Student: A lone histidine, surrounded by acidic side chains and valines, stands out at this site on the glycine cleavage system H protein from Alphaproteobacteria.

The target sequence is: MSIVRFNDNHQWVRLDGSEAVVGITDYAQTQLGEIVHVDLPQVGKRVEQAREVAAIESVKVANELLAPLSGEVTGVNTALNDDPAKINGDPMGKGWLFKLRLADAKEFDALLDEEAYKRFVNALGTTNL

The starting minibinder, 70 residues long, is: MDELERHMIRFIRLLREVLRRPRRSRRRLYAGLLRKYDYIAEQFRQRGERNSREARQNMEELAALIRAVA

The two are predicted to dock like this:
Amino acid sequence: MSIVRFNDNHQWVRLDGSEAVVGITDYAQTQLGEIVHVDLPQVGKRVEQAREVAAIESVKVANELLAPLSGEVTGVNTALNDDPAKINGDPMGKGWLFKLRLADAKEFDALLDEEAYKRFVNALGTTNL
Amino acid sequence: MDELERHMIRFIRLLREVLRRPRRSRRRLYAGLLRKYDYIAEQFRQRGERNSREARQNMEELAALIRAVA
């Protein structure tokens, strides 16, 4: 059984044992618009939570992605190198970015569950009056 | 440096990286990269006389690079 949690940078993390799969949420891909390129990390790289790990380039913007959790990169979605728009079409499935072997399970426990994330996104809202 | 100028410089770096791929490999990316180019070109056009000399040079470089990626 896998568990999915989120952070306030609009990344999702699906955890199964010590393996975490990371991507961006539907809200994030909508805000970015059409994604035209991604810079994925190298397998074997050790990363610390909140440090740069990847980058996403869309038509409108380019953003660095920070590691949602500390760990070691164990896989990357190489299909995105030739078809980055998979992120737009299926951000929580085929649009996954990279995998981490977690160094600290407490970091995952501190992430938002789905309900808390939905409340967070609603508070950002389209009601900017 | 303003946001458009940062965006141009970053995109120049991206296009140079893409050019290192074999032509067959980069063909699938071209349509999206062209749309990004068109977006930046429109932002540049809207600024008109307010564009700096550096921004004009970057726009010329982007035009050359996007043609080379094609």
């Amino acid at each position: 059984m896998s568990i999915v949690r989120f952070n306030d940078n609009h990344q999702w993390v699906r955890l199964d044992g010590s393996e975490a799969v990371v991507g961006i949420t539907d809200y994030a891909q909508t805000q970015l618009g059409e994604i035209v390129h991604v810079d994925l990390p190298q397998v074997g790289k050790r990363v610390e939570q909140a440090r740069e790990v990847a980058a996403i380039e869309s038509v409108k913007v380019a953003n660095e992605l920070l590691a949602p959790l500390s760990g070691e990169v164990t896989g990357v979605n190489t299909a995105l190198n030739d078809d980055p728009a998979k992120i737009n079409g299926d951000p929580m499935g085929k649009g996954w970015l990279f995998k981490l072997r977690l160094a600290d399970a407490k970091e995952f426990d501190a992430l938002l569950d789905e309900e808390a994330y939905k409340r967070f996104v609603n508070a950002l809202g389209t009601t900017n009056l | 440096m303003d946001e458009l100028e940062r965006h141009m410089i970053r995109f120049i770096r991206l296009l140079r990286e893409v050019l290192r791929r074999p032509r067959r490999s980069r063909r699938r990316l071209y349509a999206g990269l062209l749309r990004k180019y068109d977006y930046i070109a429109e932002q540049f056009r809207q600024r008109g006389e307010r564009n700096s000399r550096e921004a004009r040079q970057n726009m010329e470089e982007l035009a050359a690079l996007i043609r080379a990626v094609a």

How do the two fit together?

Tutor: Every structure and binding change we discuss is a computational prediction rather than an observation. That histidine is the target's H37, on a strand. From binder helix 1, L14 rests against target H37 and E57, while R10 forms a salt bridge with E57. In the following binder loop, R21 reaches target N81 and D82. Helix 2 lays L29, L33, R35, K36 and Y39 across the rest of the site.

Student: What does the first trial, R35I/Y39W, do?

Tutor: Computed binding goes down sharply from the start. The binder's R35 pairs with target E34, whereas isoleucine has no charge to offer and leans on target V59 instead. W39 keeps the tyrosine's contacts with target V59 and K60, and binder H7 gains one with target V61. The lost salt bridge is a plausible cause, but the two mutations aren't separated here.

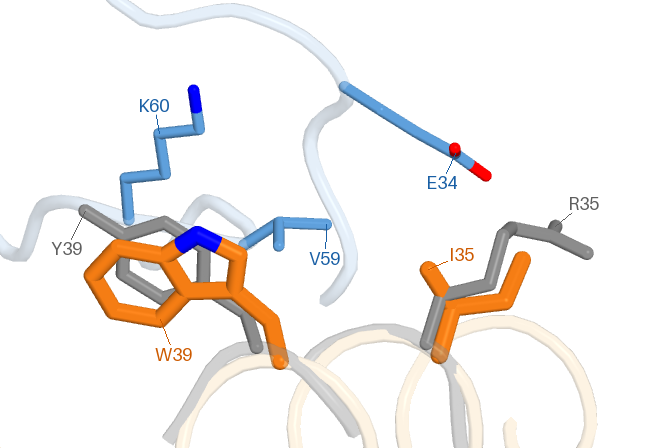
R35I/Y39W beside target E34, V59 and K60, with old side chains in gray, new ones in orange and target residues in blue. Here and below, any dashes link polar atoms that lie close in one sampled model; only those that persist from model to model count as bonds in the text.

Student: What about S25Y/L33E, both in helix 2?

Tutor: It scores far below the start, and no reliable binding arrangement emerges. Originally, S25 grazes target D82 and L33 sits against target V36. Pressing a carboxylate onto a valine in an already acidic site is probably costly, though the bulky tyrosine could contribute.

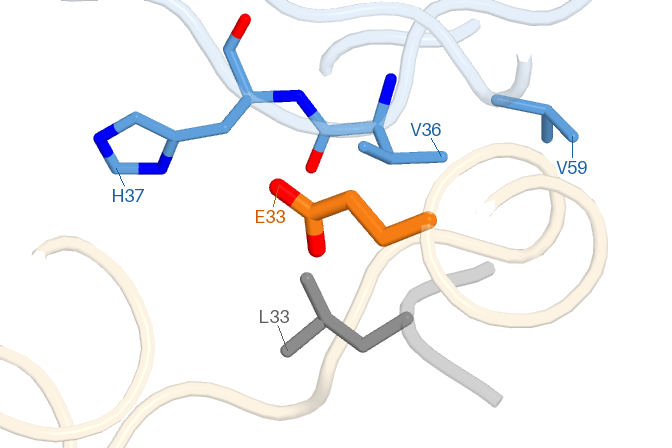
L33E, overlaid on the earlier design's pose, near target V36, H37 and V59.

Student: And R28Y, in the same helix?

Tutor: That mutation is computed to be unfavorable. Arginine and tyrosine both only brush target D82, so the contacts don't explain it. Losing a positive charge near an acidic surface may matter.

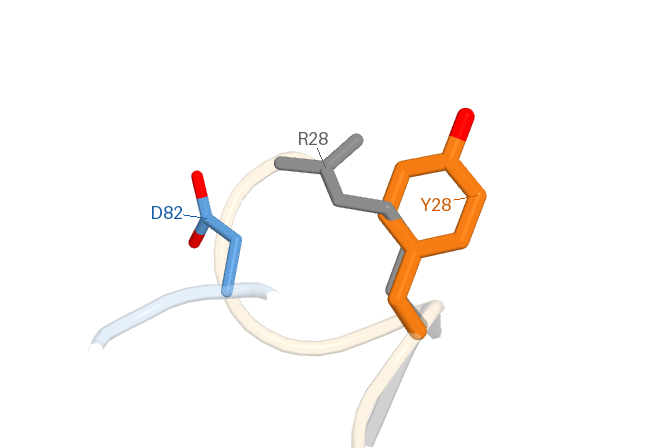
R28Y beside target D82.

Student: How does L29M/K36L fare?

Tutor: Computed binding goes far down, and the binder can't be placed with confidence. L29 normally lies against target D82 and P84. K36 fits against target E57 and V59, forms a salt bridge with E57, and hydrogen-bonds to the backbone of S58 and V59. Leucine can make none of those polar interactions, which makes it the likelier culprit.

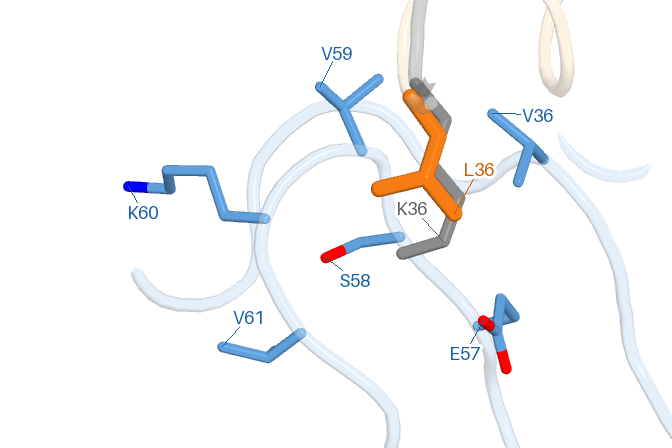
K36L, superimposed on the earlier pose, among target V36, E57, S58, V59, K60 and V61.

Student: What if position 29 changes alone, as L29F?

Tutor: It scores far below the start. Phenylalanine keeps the contact with target D82 but loses P84, and binder R35 stops packing against target E34. The larger, rigid ring may fit poorly enough to shift the helix.

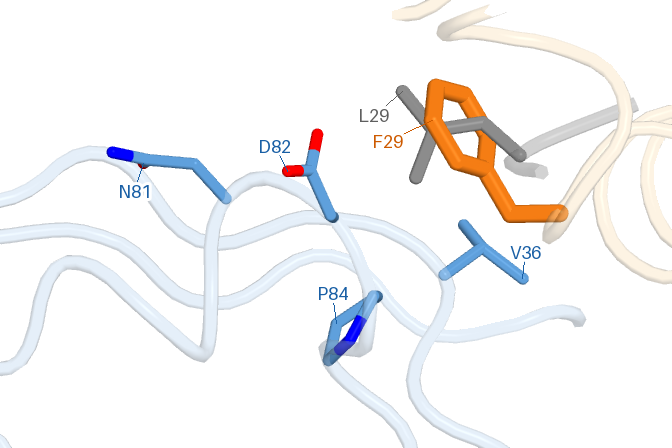
L29F with target V36, N81, D82 and P84.

Student: What happens with M8Q, in helix 1?

Tutor: Computed binding goes up, so M8Q is carried forward in the running best. Neither methionine nor glutamine makes a lasting contact with the target, which leaves the gain unexplained. An indirect effect on the binder's own helices is possible.

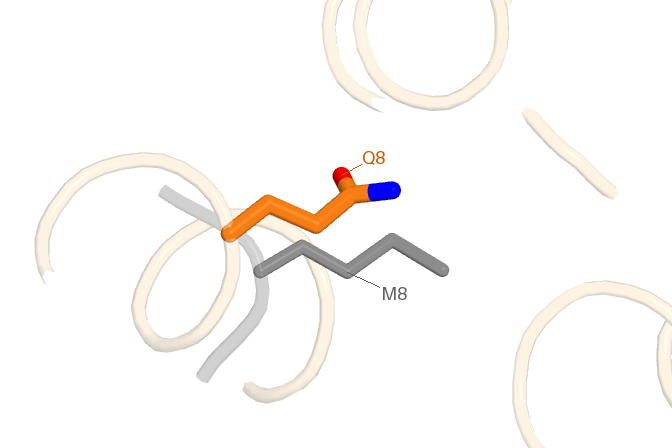
M8Q, with no target residue close enough to be drawn.

Student: On that background, what does R21Q/K36A do?

Tutor: It is computed to be strongly unfavorable, with no dependable pose. In the running best, R21 hydrogen-bonds to target H37 and the backbone of N81, and pairs with D82. Glutamine removes that charge, while alanine removes the lysine's reach to target E57, S58 and V59. Either loss could matter.

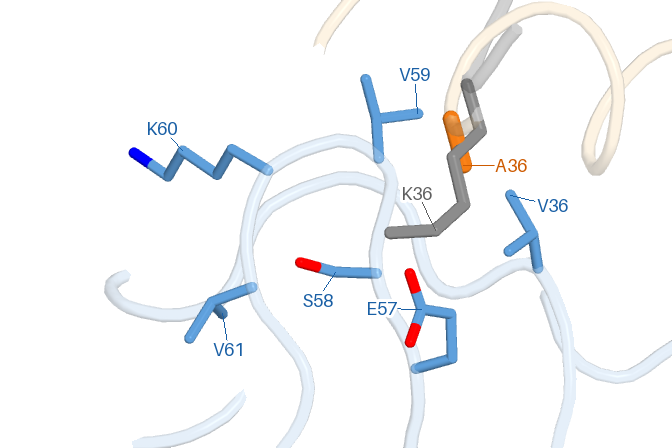
K36A with target V36, E57, S58, V59, K60 and V61.

Student: And L14M, in helix 1?

Tutor: It scores below the running best. Methionine touches target H37 and E57 just as leucine does, so the contacts offer no clear reason. Perhaps a branched side chain fills this spot better than a flexible, unbranched one.

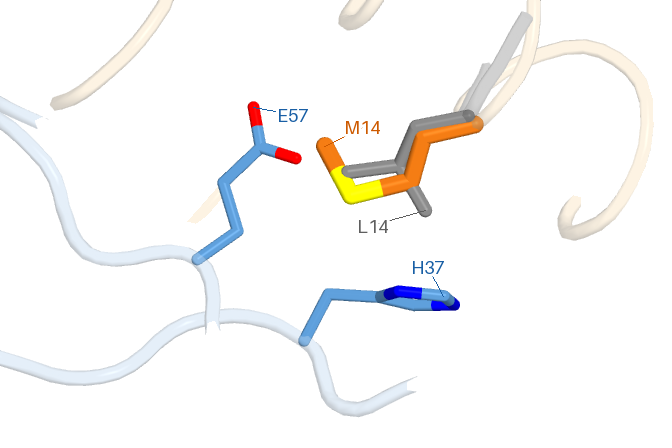
L14M against target H37 and E57.

Student: How does R35H turn out?

Tutor: Computed binding goes down steeply. Histidine still touches target E34, but a hydrogen bond replaces the salt bridge. Binder S25 also loses the hydrogen bond it makes to target D82 in the running best. A shorter, mostly neutral side chain seems a poor substitute for arginine here.

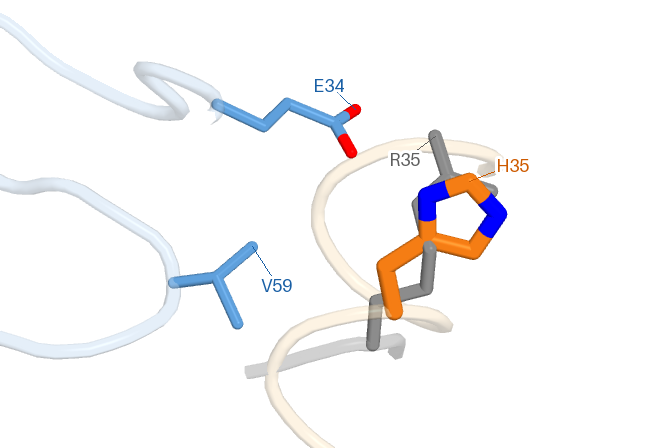
R35H near target E34 and V59.

Student: What about E17Y/R28N, one mutation in each helix?

Tutor: The pair scores far below the running best, and its placement is uncertain. Beforehand, E17 only skims target H37, while R28 now rests against target D82. Added bulk near the histidine or lost charge near the aspartate could be responsible.

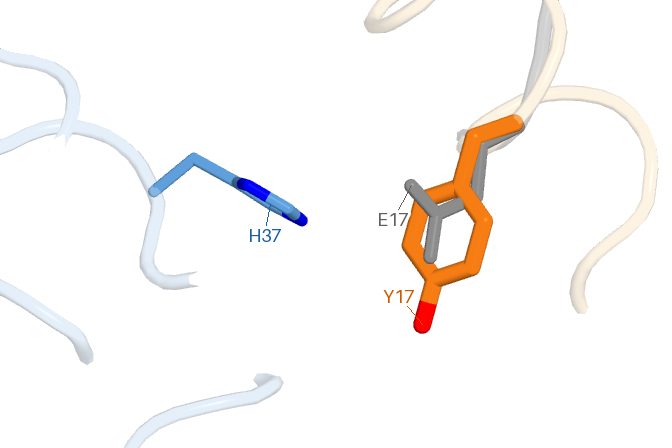
E17Y, laid onto the earlier pose, beside target H37.

Student: What comes of F11G/L33M?

Tutor: It is computed to be highly unfavorable. F11, in helix 1, has only a glancing contact with target E57, and glycine has no steady one. M33 loses leucine's contact with target V36. Binder R10 also loses its salt bridge to target E57, L14 its packing there, and S25 its hydrogen bond to target D82. Glycine may loosen the helix, but the methionine could share the blame.

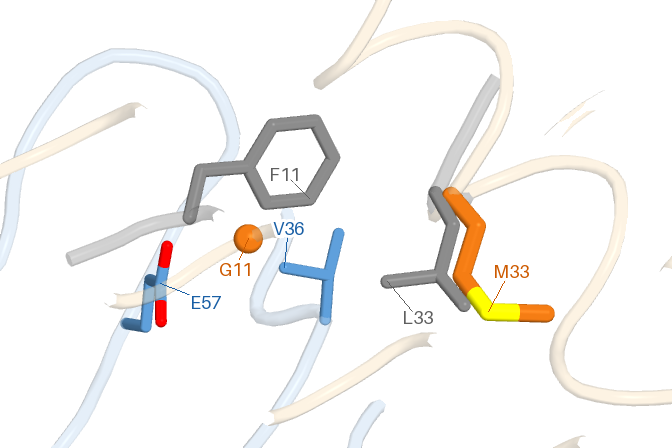
F11G/L33M with target V36 and E57.

Student: And R21Y, in the loop?

Tutor: It scores above the running best and is kept alongside M8Q. Tyrosine retains the hydrogen bond to target H37 while giving up arginine's contacts with target N81 and its salt bridge to D82. The contacts alone don't account for the gain, though they suggest that this salt bridge is dispensable.

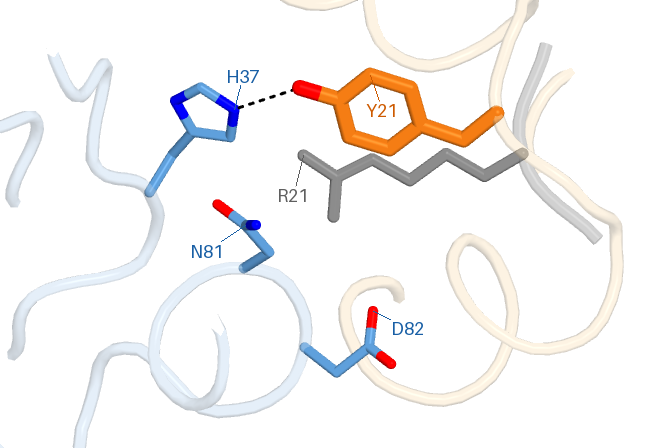
R21Y near target H37, N81 and D82.

Student: From there, what does Y21N/Y39M do?

Tutor: Computed binding goes down a long way. The short asparagine loses the hydrogen bond to target H37, and methionine touches target V59 but no longer K60. Binder R23 picks up target N81, but S25 and R28 lose their contacts with target D82. Binder E17 moves away from the like-charged target D39, evidently without compensating. Neither mutation can be singled out.

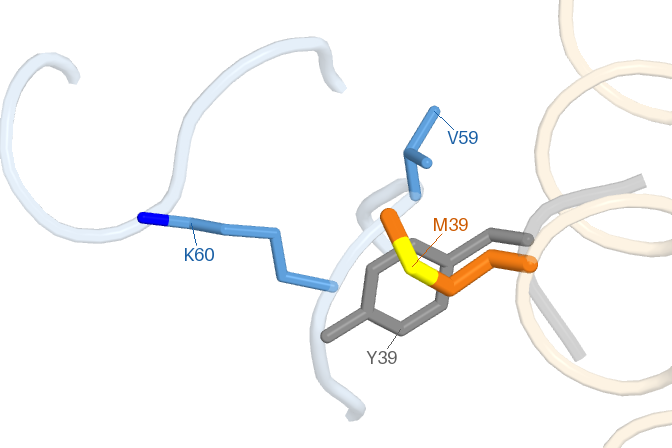
Y39M beside target V59 and K60.

Student: How about S25V?

Tutor: Computed binding is about unchanged, and the running best keeps serine. Valine trades the hydrogen bond to target D82 for packing against it, while binder R28 gains a hydrogen bond to that residue's backbone. These changes may roughly cancel.

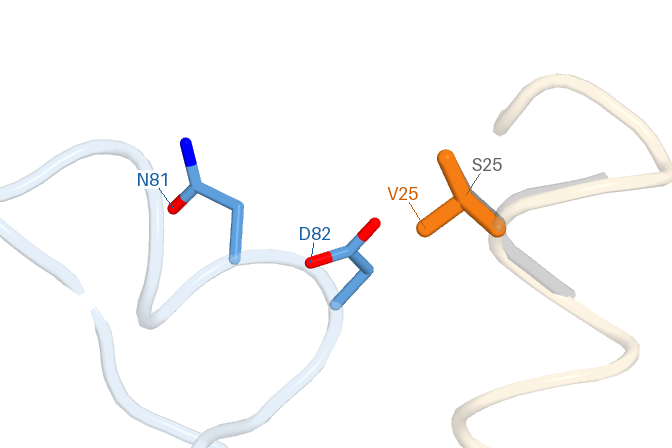
S25V with target N81 and D82.

Student: What does K36Q do?

Tutor: It scores far below the running best, with no trustworthy pose. This time the lysine changes alone. Glutamine can donate hydrogen bonds, but it is shorter and neutral. The site appears to need a charged tip that reaches both target E57 and the backbone of S58 and V59, which also fits the leucine and alanine trials.

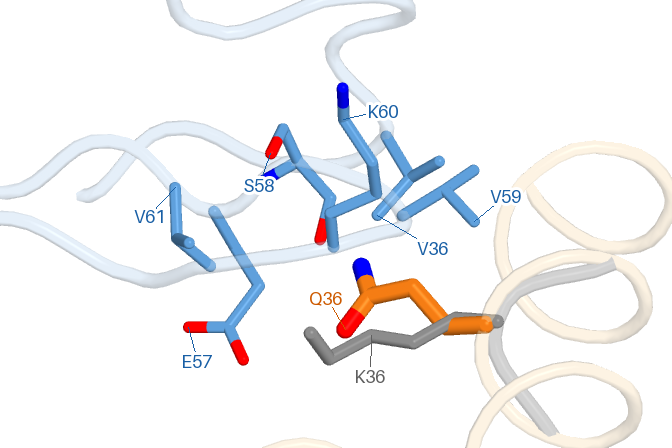
K36Q, overlaid on the earlier pose, among target V36, E57, S58, V59, K60 and V61.

Student: And G32P, within helix 2?

Tutor: That is computed to be very unfavorable. Glycine lies just within reach of target E34, V36 and V59. Proline settles against V36, and binder R28 gains target D83, but R10 loses its salt bridge to target E57, and Y21 and S25 lose their hydrogen bonds to target H37 and D82. Proline lacks the backbone hydrogen a helix needs, so it probably distorts the binding face.

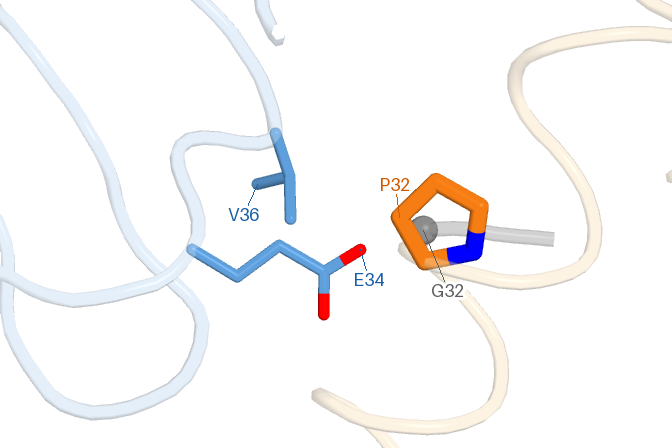
G32P beside target E34 and V36.

Student: What happens with R35L?

Tutor: Computed binding goes down markedly. Leucine hardly reaches target E34 and V59, the salt bridge is gone, and binder L33 comes off target V36. Together with the isoleucine and histidine variants, this points to a need for a long, positive side chain opposite E34.

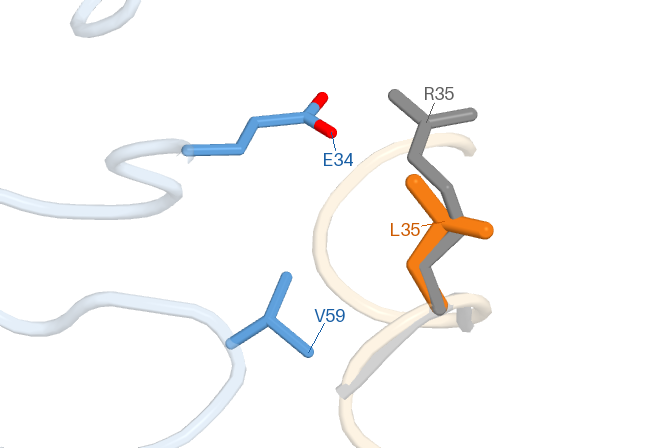
R35L near target E34 and V59.

Student: How does Y21R/S25R compare?

Tutor: It scores below the running best. R21 keeps the hydrogen bond to target H37 and regains the N81 backbone and D82, while R25 replaces serine's hydrogen bond with its own salt bridge to D82. Binder R28 loses its packing there, and E17 moves away from target D39. The arginines may crowd one aspartate, but simply undoing R21Y could explain the drop.

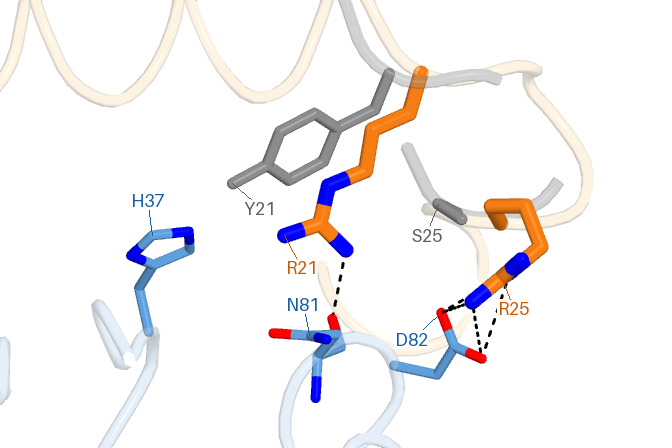
Y21R/S25R with target H37, N81 and D82.

Student: And L14I/Y21K?

Tutor: Computed binding goes up, making this the running best. I14 keeps leucine's contacts with target H37 and E57. K21 gives up the hydrogen bond to H37 for one to the backbone of target N81 and a salt bridge with D82. In addition, binder R10 now packs against target E57, and R13 pairs with target D39. Helix 1 may be seated better, though neither mutation can take the credit alone.

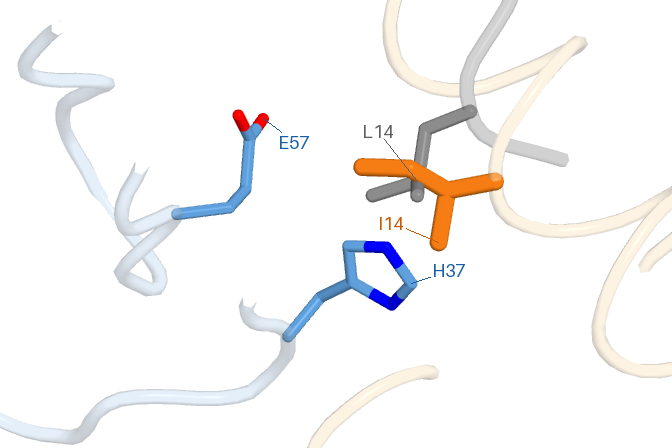
L14I against target H37 and E57.

Student: Which design is best overall?

Tutor: That one, carrying M8Q/L14I/Y21K. It scores far above the start, and its interface is predicted with confidence.

Its sequence is: MDELERHQIRFIRILREVLRKPRRSRRRLYAGLLRKYDYIAEQFRQRGERNSREARQNMEELAALIRAVA

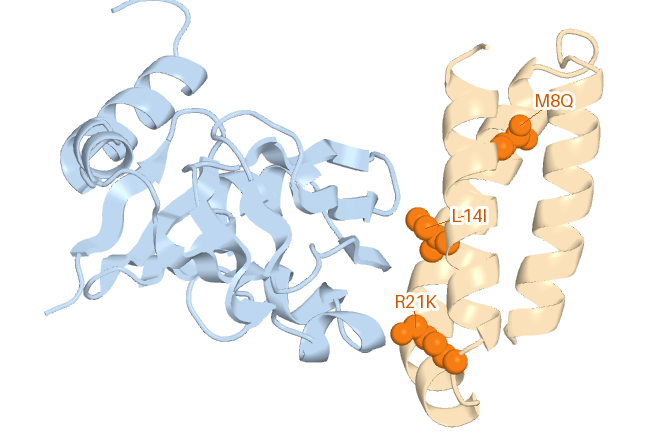
The final complex, with the target in pale blue, the binder in pale orange and side chains that differ from the start as orange spheres.

Student: So what does this target want from a binder?

Tutor: The predictions favor well-placed positive charges facing its acidic residues. The clearest cases are binder K36, meeting target E57 and the nearby loop backbone, and R35, meeting target E34. Binder R10, R13 and K21 add salt bridges to target E57, D39 and D82, respectively, although position 21 also accepts tyrosine.

Between the charges, the favored design uses branched hydrophobic side chains: I14 against target H37 and E57, L29 against target D82 and P84, and L33 against target V36. Binder Y39 covers target V59 and K60, though neither it nor L33 is ever changed alone. Position 25 takes serine or valine about equally well.

The predictions argue against removing the positive charge at binder positions 28, 35 or 36, and against methionine at 14, phenylalanine at 29 or proline at 32. Nor do they reward piling more arginines around target D82: where a charge sits appears to matter more than how many there are.